Engineer: What is the target, and where does the binder start?

Analyst: The target is a metal-dependent HD superfamily phosphohydrolase from Polyangiales, possibly one domain of it.

Target: MSSTALVGVPFPVSQTLLEALERAYAGPPRAYHHFGHVHEVLGHFREVPAWIDAQAVAAAILFHDAVYEPGRADNEARSAELAKMLLAVHVPGIDLERVASLILLTARHGSLRPSDVDAEAALFLDCDMAILGSSPERFARYEEEIAAEYGHVPKEAYAVGRAMFFQKVLATETIYLSPFFRERLEAAARANIERALNAGASFGP

Starting nanobody, numbered sequentially along the chain: QVQLQESGGGLVQAGGSLRLSCAASGNTSGILAMGWYRQAPGKEREFVAAINLLGRTGYADSVKGRFTISRDNAKNTVYLQMNSLKPEDTAVYYCASVFGEYWGQGTQVTVSS

Predicted starting complex, target first:
């Protein structure tokens, strides 16, 4: 976890801004939603051939989980506000409202269709959801990391809610909103999710 | 912006039954699953039952076989049918989203011996 590894961010990241981000992503219960998650999403960001507003998208990636308390309904709204506050000072000229709108969309993972968002937002949201199409080994670790963040939730309740998230993702016409990620990750993500639903299934009436 | 309203609590003799209801209003699009928790005096809040939009359920071991959770998606309402009630089921029952984003105010269930 290197503080200098913000490769491909298309604006200067001051030491002050970087330290603020590192503090925001530090601490429990962040087993998955730590700064390493930001680096993974930035990796996918760099694979996308072109962005309309690359600065706004990269900033949204940096901040999208900056405020994170498992079980709160307003994490994304608070992350968007933090982004606007810090970016206004540290990255003058960035489209603050675009950054905020992208961050807010992350609250709606699993319930959006391609027609609900513009093509750039679709690619951004897919960067965040690319973990679903990871190797089976990385996906298994992702599942464990998320469960650890929700350690305060009883196992039976967690299983019911987590299954619904995966079921909602599968109910949408495609898992990925963009053609780019769909071509690359759709089959792997579907296999991972279906395996998780079958392995963890407690079929009630 | 989301409100959960419980109803159906009351006093019942051991062996009896009650049915709790929880109506959800507001923007519920982000709620993955709903359920019931309970808290007896001097004890920690404990999980009772949960159900998601597609009908998958989960129960605490202490209520399996006696309690049934169900939902009416058209009414955005979740129900808890409590049968074979015991004095140890006495508690305030809270409707909640399973990850804790939203909580109702609670309804008292008292089971007399």
């Amino acid at each position: 976890m290197s503080s200098t590894a913000l490769v491909g961010v298309p604006f200067p990241v001051s030491q002050t801004l970087l330290e603020a981000l590192e503090r925001a992503y530090a601490g429990p219960p962040r087993a998955y939603h730590h700064f390493g998650h930001v680096h993974e999403v930035l990796g996918h960001f760099r694979e996308v051939p072109a962005w309309i507003d690359a600065q706004a998208v990269a900033a949204a990636i940096l901040f999208h989980d900056a405020v994170y308390e498992p079980g709160r309904a307003d994490n994304e709204a608070r992350s968007a506000e933090l982004a606007k506050m810090l970016l206004a000072v540290h990255v003058p000229g960035i489209d603050l409202e675009r950054v905020a709108s992208l961050i807010l969309l992350t609250a709606r993972h699993g319930s959006l269709r391609p027609s609900d968002v513009d093509a750039e937002a679709a690619l951004f949201l897919d960067c965040d959801m690319a973990i679903l199409g990871s190797s089976p080994e990385r996906f298994a670790r992702y599942e464990e990391e998320i469960a650890a963040e929700y350690g305060h939730v009883p196992k039976e309740a967690y299983a019911v809610g987590r299954a619904m998230f995966f079921q909602k993702v599968l109910a949408t016409e495609t898992i990925y909103l963009s053609p780019f990620f769909r071509e690359r990750l759709e089959a792997a993500a579907r296999a991972n999710i279906e395996r998780a639903l079958n392995a963890g299934a407690s079929f009630g009436p | 912006q989301v409100q959960l309203q419980e109803s159906g609590g009351g006093l019942v003799q051991a062996g009896g039954s009650l049915r709790l209801s929880c109506a959800a209003s507001g923007n519920t699009s982000g709620i993955l699953a709903m359920g019931w928790y309970r808290q007896a005096p001097g004890k920690e809040r404990e999980f009772v039952a949960a159900i998601n939009l597609l009908g998958r359920t989960g129960y605490a071991d202490s209520v399996k076989g006696r309690f049934t959770i169900s939902r009416d998606n058209a009414k955005n309402t979740v129900y808890l049918q409590m049968n074979s009630l015991k004095p140890e089921d006495t508690a305030v029952y809270y409707c909640a989203s399973v990850f804790g984003e939203y909580w109702g105010q609670g309804t008292q269930v008292t089971v007399s011996s």

The structures here are computed, and each outcome is a predicted shift in binding, not something measured.

Engineer: Round one makes three edits in the binder's CDR2 region: Leu53 to Val, Arg56 to Tyr and Tyr59 to Phe. In the parent sequence, Leu53 rests on target Met164, Arg56 lies against Ala163 and Ala201, and Tyr59 only grazes Glu156. Good or bad for predicted binding?

Analyst: Bad, by a plain margin, so the parent sequence stays. Val53 keeps Met164, Tyr56 reaches Val160, Ala163 and Leu197, and Phe59 still grazes Glu156. Elsewhere, Ser29 loses its backbone hydrogen bond to Lys168, and Leu32 loses Gly161 and Phe165. The smaller Val53 may fill the surface less well, but the three edits can't be separated.

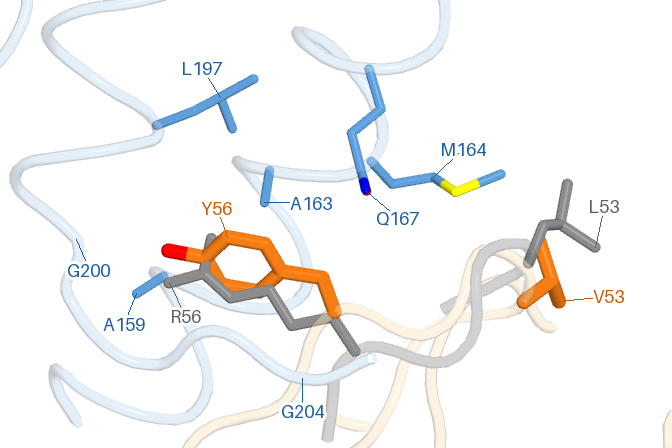
Binder edits Leu53 to Val and Arg56 to Tyr, old side chains gray and new ones orange, near target residues in blue that include Ala163, Met164 and Leu197. Dashes in these pictures mark polar contacts in a single prediction; the text goes by what most predictions agree on, which may be fewer bonds.

Engineer: Next, Thr57 to Lys in CDR2 with Phe99 to Leu in CDR3. Thr57 brushes Val160 and Pro205, while Phe99 sits among Tyr150, Val153, Tyr158 and Gly161. Is this version predicted to be a better binder than the parent sequence?

Analyst: No, it's predicted to be a much poorer one, and neither edit is kept. The model finds no bound arrangement it trusts, so there are no new contacts to read. Leucine is greasy but lacks the aromatic ring that Phe99 places near two tyrosines, which may matter. Lys57 could share the blame.

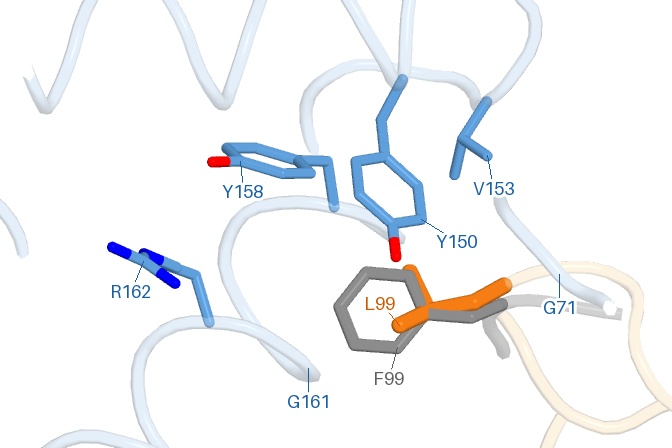
Binder edit Phe99 to Leu, with target residues including Tyr150, Val153 and Tyr158.

Engineer: Now two CDR2 edits to serine, Asn52 to Ser and Arg56 to Ser. The Asn52 side chain hydrogen-bonds to the backbone of Val160 and to Gln167, and also touches Val160 and Met164. Arg56 covers Ala163 and Ala201. Weaker or stronger, as predicted?

Analyst: Weaker, plainly, and the parent sequence is unchanged. Ser52 keeps only Met164, and Ser56 just skims Val160. Leu32 gains Lys168 but loses Gly161, Ala33 loses Val160, and the Ser29 backbone bond to Lys168 goes. A likely reason is that serine is too short to replace what Asn52 and Arg56 reach, though their shares are unknown.

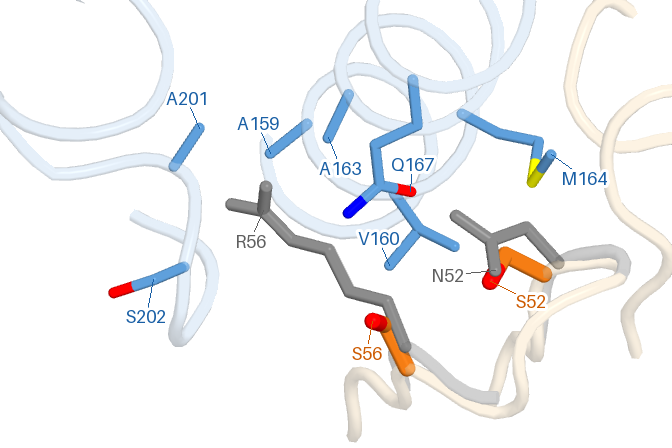
Binder edits Asn52 to Ser and Arg56 to Ser, with target residues including Val160, Met164 and Gln167.

Engineer: Consider Phe99 to Ser with Tyr102 to Phe, both in CDR3. Phe99 has the contacts already described, and Tyr102 lies against Ala73. Does the pair raise, lower or preserve predicted binding?

Analyst: Lowers it, by a large margin, so both edits are dropped. Again the predicted complex is too uncertain to give contacts. Serine is small and polar, a poor stand-in for an aromatic ring among Tyr150, Val153 and Tyr158. That is an inference, and Phe102 came along with it.

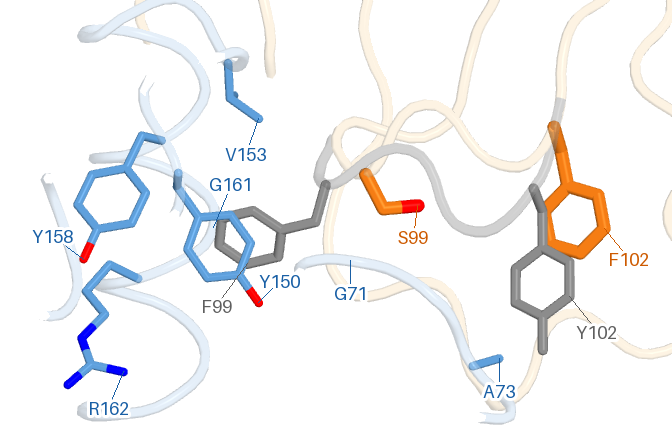
Binder edits Phe99 to Ser and Tyr102 to Phe, with target residues including Ala73, Tyr150 and Tyr158.

Engineer: The next round combines Thr57 to Pro, Phe99 to Leu and Glu101 to Ser. Thr57 and Phe99 are as before. Glu101, in CDR3, shares a backbone-to-backbone hydrogen bond with Gly71 and touches Gly71 and Ala73. Is predicted binding diminished?

Analyst: Yes, greatly diminished, and the parent sequence carries on. No dependable interface emerges. Losing the Phe99 ring is again a plausible cause, but Pro57 and Ser101 changed too, so the round can't assign the damage.

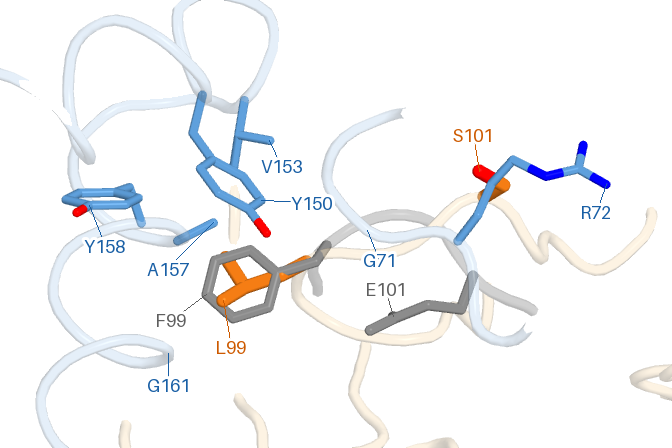
Binder edits Phe99 to Leu and Glu101 to Ser, with target residues including Gly71, Tyr150 and Tyr158.

Engineer: Ser29 to Tyr in CDR1, with Leu54 to Met in CDR2. Ser29 offers only its backbone hydrogen bond to Lys168, and Leu54 rests on Met164 and Gln167. Good or bad for predicted binding?

Analyst: Neither; the two are about level, and the edits aren't carried forward. Tyr29 keeps the backbone bond, and its side chain adds contact with Ser111 and a hydrogen bond to that residue's backbone. Met54 holds the same two neighbors as leucine, as another flexible, greasy side chain might. The contacts don't explain why Tyr29's additions bring no gain.

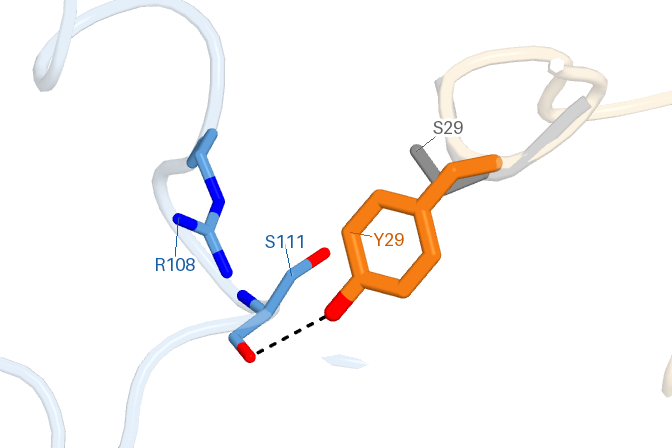
Binder edit Ser29 to Tyr, with target residues Arg108 and Ser111.

Engineer: Arg56 to Tyr returns, this time with Val98 to Asn in CDR3. Arg56 covers Ala163 and Ala201, and Val98 lies against Ala157. Is the new version predicted to bind better than the parent sequence?

Analyst: No, far worse, so the parent sequence holds. The model can't place this variant with confidence. Asn98 puts a polar group where a greasy side chain met an alanine, which may be costly, but Tyr56 is a possible contributor as well.

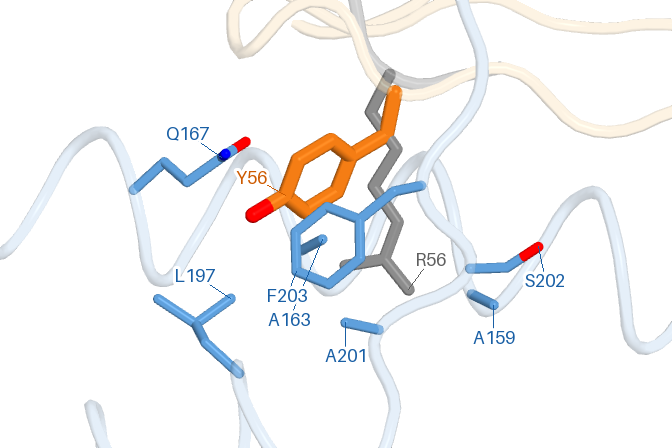
Binder edit Arg56 to Tyr, the variant laid onto the earlier design's pose, with target residues including Ala163, Leu197 and Phe203.

Engineer: Leu32 to Asn in CDR1, with Asn52 to Thr and Arg56 to Ser in CDR2. Leu32 nestles against Gly161, Met164 and Phe165. Asn52 has its two side-chain hydrogen bonds, and Arg56 its two alanines. Weaker or stronger, by prediction?

Analyst: Much weaker, and all three edits are set aside. There is no reliable pose to inspect. The round removes a greasy contact, an amide side chain and a long side chain together, so a combined loss is plausible and no single culprit can be named.

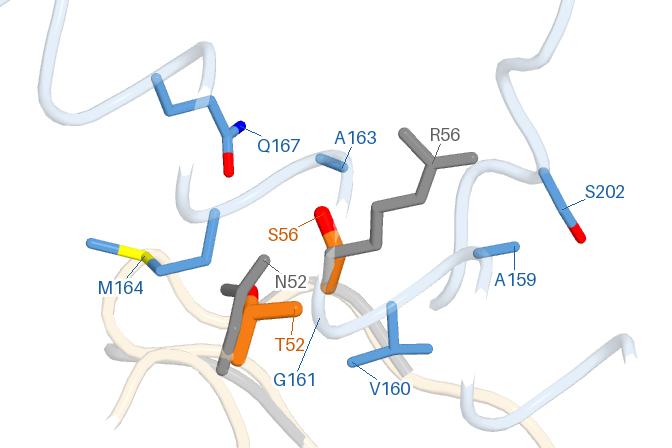
Binder edits Asn52 to Thr and Arg56 to Ser, the variant laid onto the earlier design's pose, with target residues including Val160, Met164 and Gln167.

Engineer: Leu32 to Asn again, now with Ser29 to Val and Tyr102 to Val. Ser29 gives its backbone bond to Lys168, Leu32 touches Gly161, Met164 and Phe165, and Tyr102 meets Ala73. Does this raise, lower or preserve predicted binding?

Analyst: Preserves it, roughly, so the parent sequence remains. Asn32 keeps Met164 alone, while Val29 and Val102 make no lasting contact. Glu101 loses its bond and contact with Gly71. Arg56 gains a side-chain hydrogen bond to the backbone of Leu197, which may offset part of this, though the contacts don't fully account for a tie.

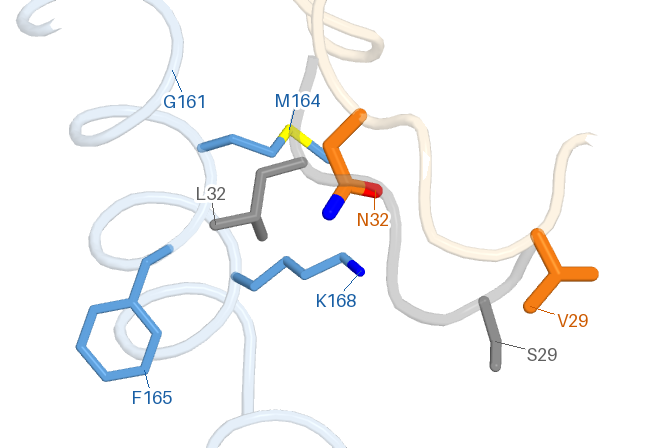
Binder edits Leu32 to Asn and Ser29 to Val, with target residues including Met164, Phe165 and Lys168.

Engineer: Two CDR1 edits, Leu32 to Val and Ala33 to Val, join Glu101 to Tyr in CDR3. Leu32 has the three contacts just listed, Ala33 touches Val160, and Glu101 engages Gly71 and Ala73. Is predicted binding diminished?

Analyst: Yes, plainly, and nothing is adopted. Val32 only skims Met164, Val33 keeps Val160, and Tyr101 finds no steady partner. Ala50 trades Val160 for Ala157, Phe99 loses Tyr158, and Ser29 loses its bond to Lys168. The shorter Val32 and the bulky Tyr101 may both contribute.

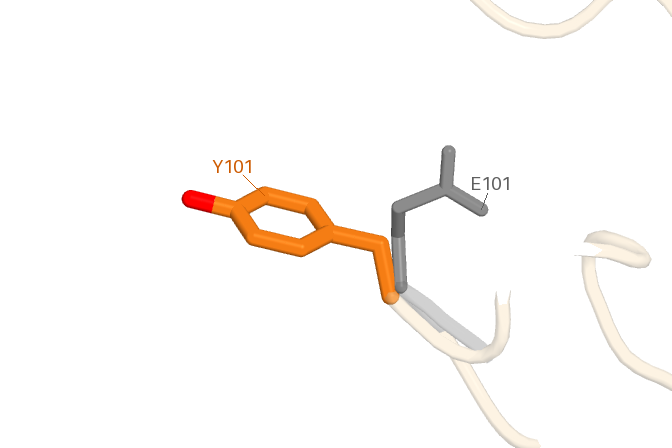
Binder edit Glu101 to Tyr, the old binder laid onto the new pose, with no target residue close enough to be drawn.

Engineer: Leu53 to Arg in CDR2 with Phe99 to Ala in CDR3. Leu53 rests on Met164, and Phe99 sits in its tyrosine-lined site. Good or bad for predicted binding?

Analyst: Bad, and by a wide margin; the parent sequence stands. The predicted placement is too unsure to yield contacts. Alanine leaves almost nothing of the Phe99 side chain, a likely cause, but this round alone can't clear Arg53.

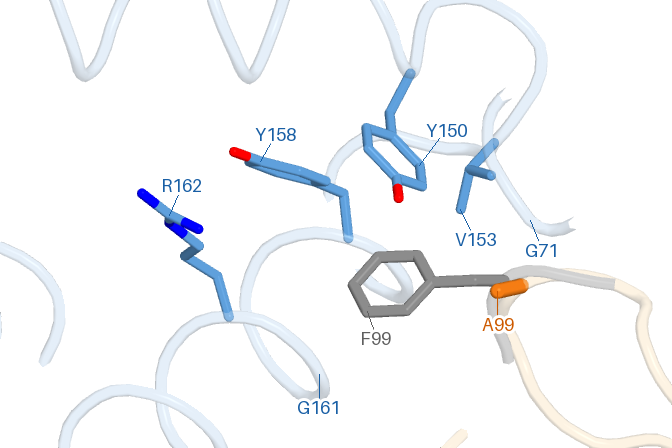
Binder edit Phe99 to Ala, with target residues including Tyr150, Val153 and Tyr158.

Engineer: Leu53 to Met, with Glu101 to Gln. Leu53 touches Met164, and Glu101 has its backbone bond to Gly71 plus contact with Gly71 and Ala73. Is this predicted to be a better binder than the parent sequence?

Analyst: No, they're about on par, so the parent sequence is kept. Met53 still covers Met164, but Gln101 only grazes Gly71. Tyr102 loses Ala73, Leu32 loses Phe165, and the Ser29 backbone bond disappears. The contacts would suggest a loss, and they don't explain the tie.

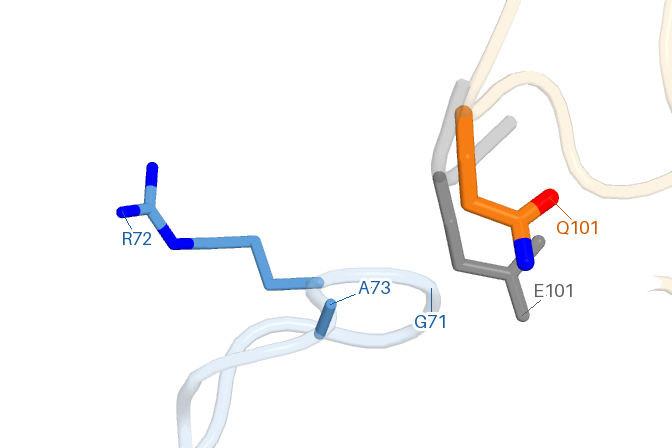
Binder edit Glu101 to Gln, with target residues Gly71, Arg72 and Ala73.

Engineer: Leu54 to Asn, Tyr59 to Met and Glu101 to Asp. Leu54 rests on Met164 and Gln167, Tyr59 grazes Glu156, and Glu101 is as before. Weaker or stronger, as predicted?

Analyst: Weaker, plainly, and no edit goes forward. Asn54 keeps both contacts and adds a hydrogen bond to Gln167. Met59 still grazes Glu156. Asp101 merely brushes Gly71, Arg72 and Ala73, and Tyr102 loses Ala73. Weaker CDR3 contact is a tempting reason, but Gln101 showed much the same and stayed level, so the cause is open.

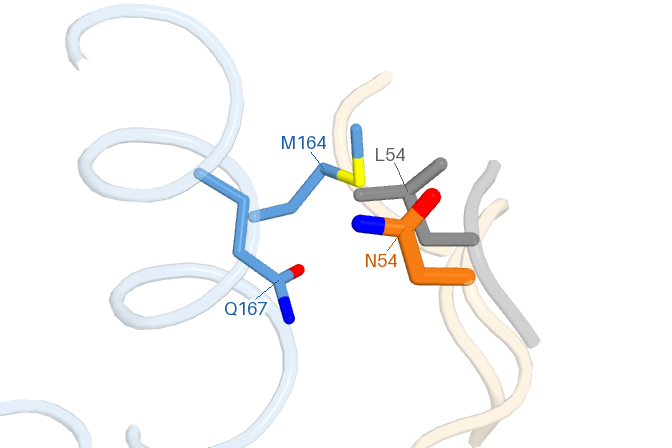
Binder edit Leu54 to Asn, with target residues Met164 and Gln167.

Engineer: Leu53 to Arg again, now with Arg56 to Leu. Leu53 touches Met164, and Arg56 covers Ala163 and Ala201. Does the pair raise, lower or preserve predicted binding?

Analyst: Raises it, plainly, so Arg53 and Leu56 both enter the parent sequence. Arg53 still lies along Met164. Leu56 moves onto Val160, Phe203 and Gly204, and Ala50 gains Ala157. An uncharged, greasy Leu56 probably suits Val160 and Phe203 better than arginine did, though the gain belongs to the pair.

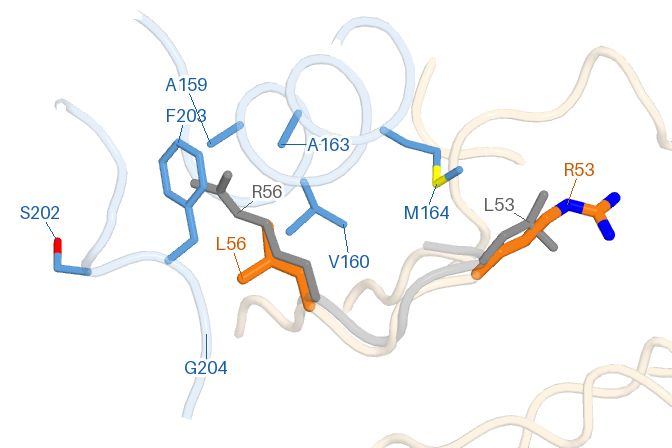
Binder edits Arg56 to Leu and Leu53 to Arg, with target residues including Val160, Met164 and Phe203.

Engineer: On that new parent sequence come Gly30 to Asn and Ala33 to Gly in CDR1, and Leu54 to Asn in CDR2. Gly30 has no steady contact, Ala33 touches Val160, and Leu54 rests on Met164 and Gln167. Is predicted binding diminished?

Analyst: No, it is plainly enhanced, and all three edits are carried forward. The binder shifts on the target. Asn30 grazes Ala107, Arg108 and Ser111, Gly33 grazes Met164, and Asn54 grazes Gln167. Leu56 gains Met164 and Gln167. Phe47, a framework residue, swaps Pro154 for Val160, and Ala50 loses Ala157 and Val160. Leu56's added contacts may help, but the contacts don't single out one edit.

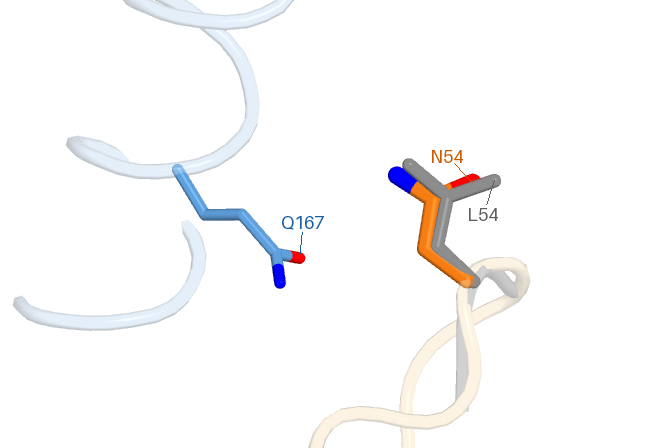
Binder edit Leu54 to Asn, the old binder laid onto the new pose, with target residue Gln167.

Engineer: Now Arg53 to Leu and Asn54 to Leu, which restore the starting residues, plus Gly58 to Ala. In the shifted pose Arg53 has no steady contact, Asn54 grazes Gln167, and Gly58 grazes Val160 and Phe203. Good or bad for predicted binding?

Analyst: Bad, plainly, so Arg53, Asn54 and Gly58 stay. Leu53 regains Met164, Leu54 regains Met164 and Gln167, and Ala58 meets Glu156. Ser29 and Asn52 recover their backbone-directed bonds to Lys168 and Val160, and Phe47 returns from Val160 to Pro154. But Leu56 loses Met164 and Gln167, which may matter more than the added contacts.

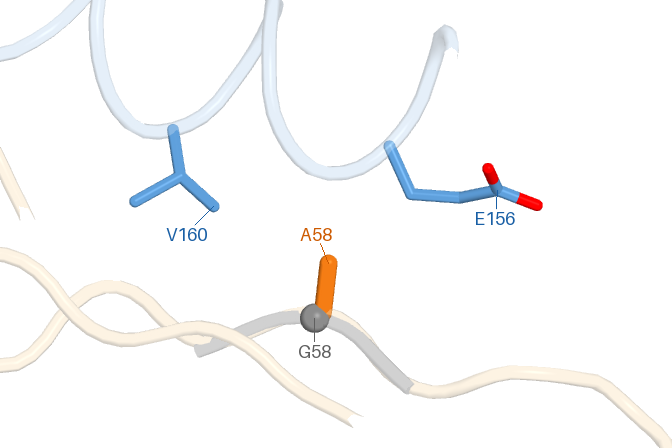
Binder edit Gly58 to Ala, the old binder laid onto the new pose, with target residues Glu156 and Val160.

Engineer: Leu32 to Trp, Asn52 to Tyr and Asn54 to Trp. Leu32 touches Met164 and Phe165, Asn52 touches Met164 and hydrogen-bonds to Gln167, and Asn54 grazes Gln167. Is this version predicted to beat the parent sequence?

Analyst: No, it's predicted to be far poorer, and the parent sequence stays. The model settles on no trustworthy pose. Three large aromatic side chains probably crowd a surface that smaller ones fit, but their effects can't be separated.

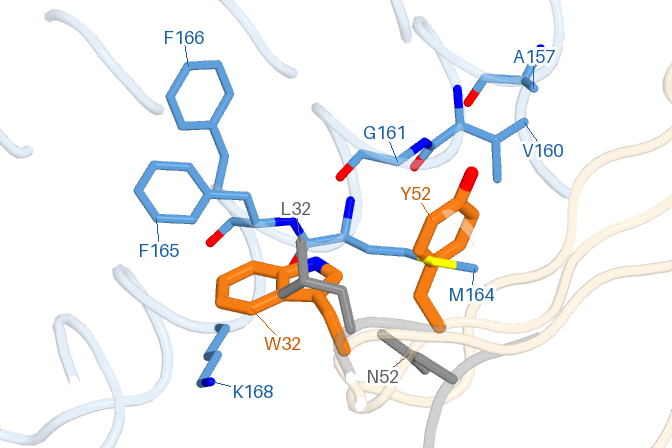
Binder edits Leu32 to Trp and Asn52 to Tyr, the variant laid onto the earlier design's pose, with target residues including Val160, Met164 and Phe165.

Engineer: Which design is best overall, then?

Analyst: The one carrying Asn30, Gly33, Arg53, Asn54 and Leu56, predicted to bind far better than the start.

Best design: QVQLQESGGGLVQAGGSLRLSCAASGNTSNILGMGWYRQAPGKEREFVAAINRNGLTGYADSVKGRFTISRDNAKNTVYLQMNSLKPEDTAVYYCASVFGEYWGQGTQVTVSS

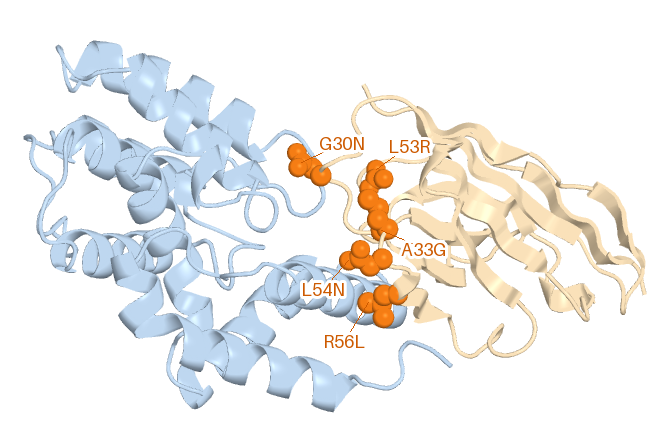
The whole final complex, target pale blue and binder pale orange, with side chains that differ from the start as orange spheres.

Engineer: What does this target want from a binder?

Analyst: The predictions favor an aromatic residue at 99, set among Tyr150, Tyr158, Gly161 and Arg162. Leucine, serine and alanine there all coincided with large losses, though never alone. Nearby, a greasy Val98 suits Val160 and Gly161; asparagine was tried once, in a poor pair.

In CDR2, keep Asn52, which touches Met164 and hydrogen-bonds to Gln167. Serine, threonine and tyrosine all appeared in losing combinations. At 56, favor leucine, which meets Met164 and Gln167; tyrosine and serine never appeared in a winning set. Arg53 and Asn54 work in the final setting, but each also appeared in a losing round, so their value seems to depend on their partners.

In CDR1, a medium greasy residue at 32 suits Met164 and Phe165. Asparagine was tolerated once, while valine and tryptophan came with losses. Position 29 looks permissive. Small Gly33 belongs to a winning set, and Val33 to a losing one.

At 101, glutamate is the safe choice beside Gly71. Glutamine held level, while aspartate, serine and tyrosine came with losses. Avoid crowding the Met164 area with large aromatics, and don't judge by contact alone: some variants gained contacts without gaining predicted binding. One untested concern is framework Asp61, which sits near target Glu156, a like charge, even as its backbone hydrogen-bonds there.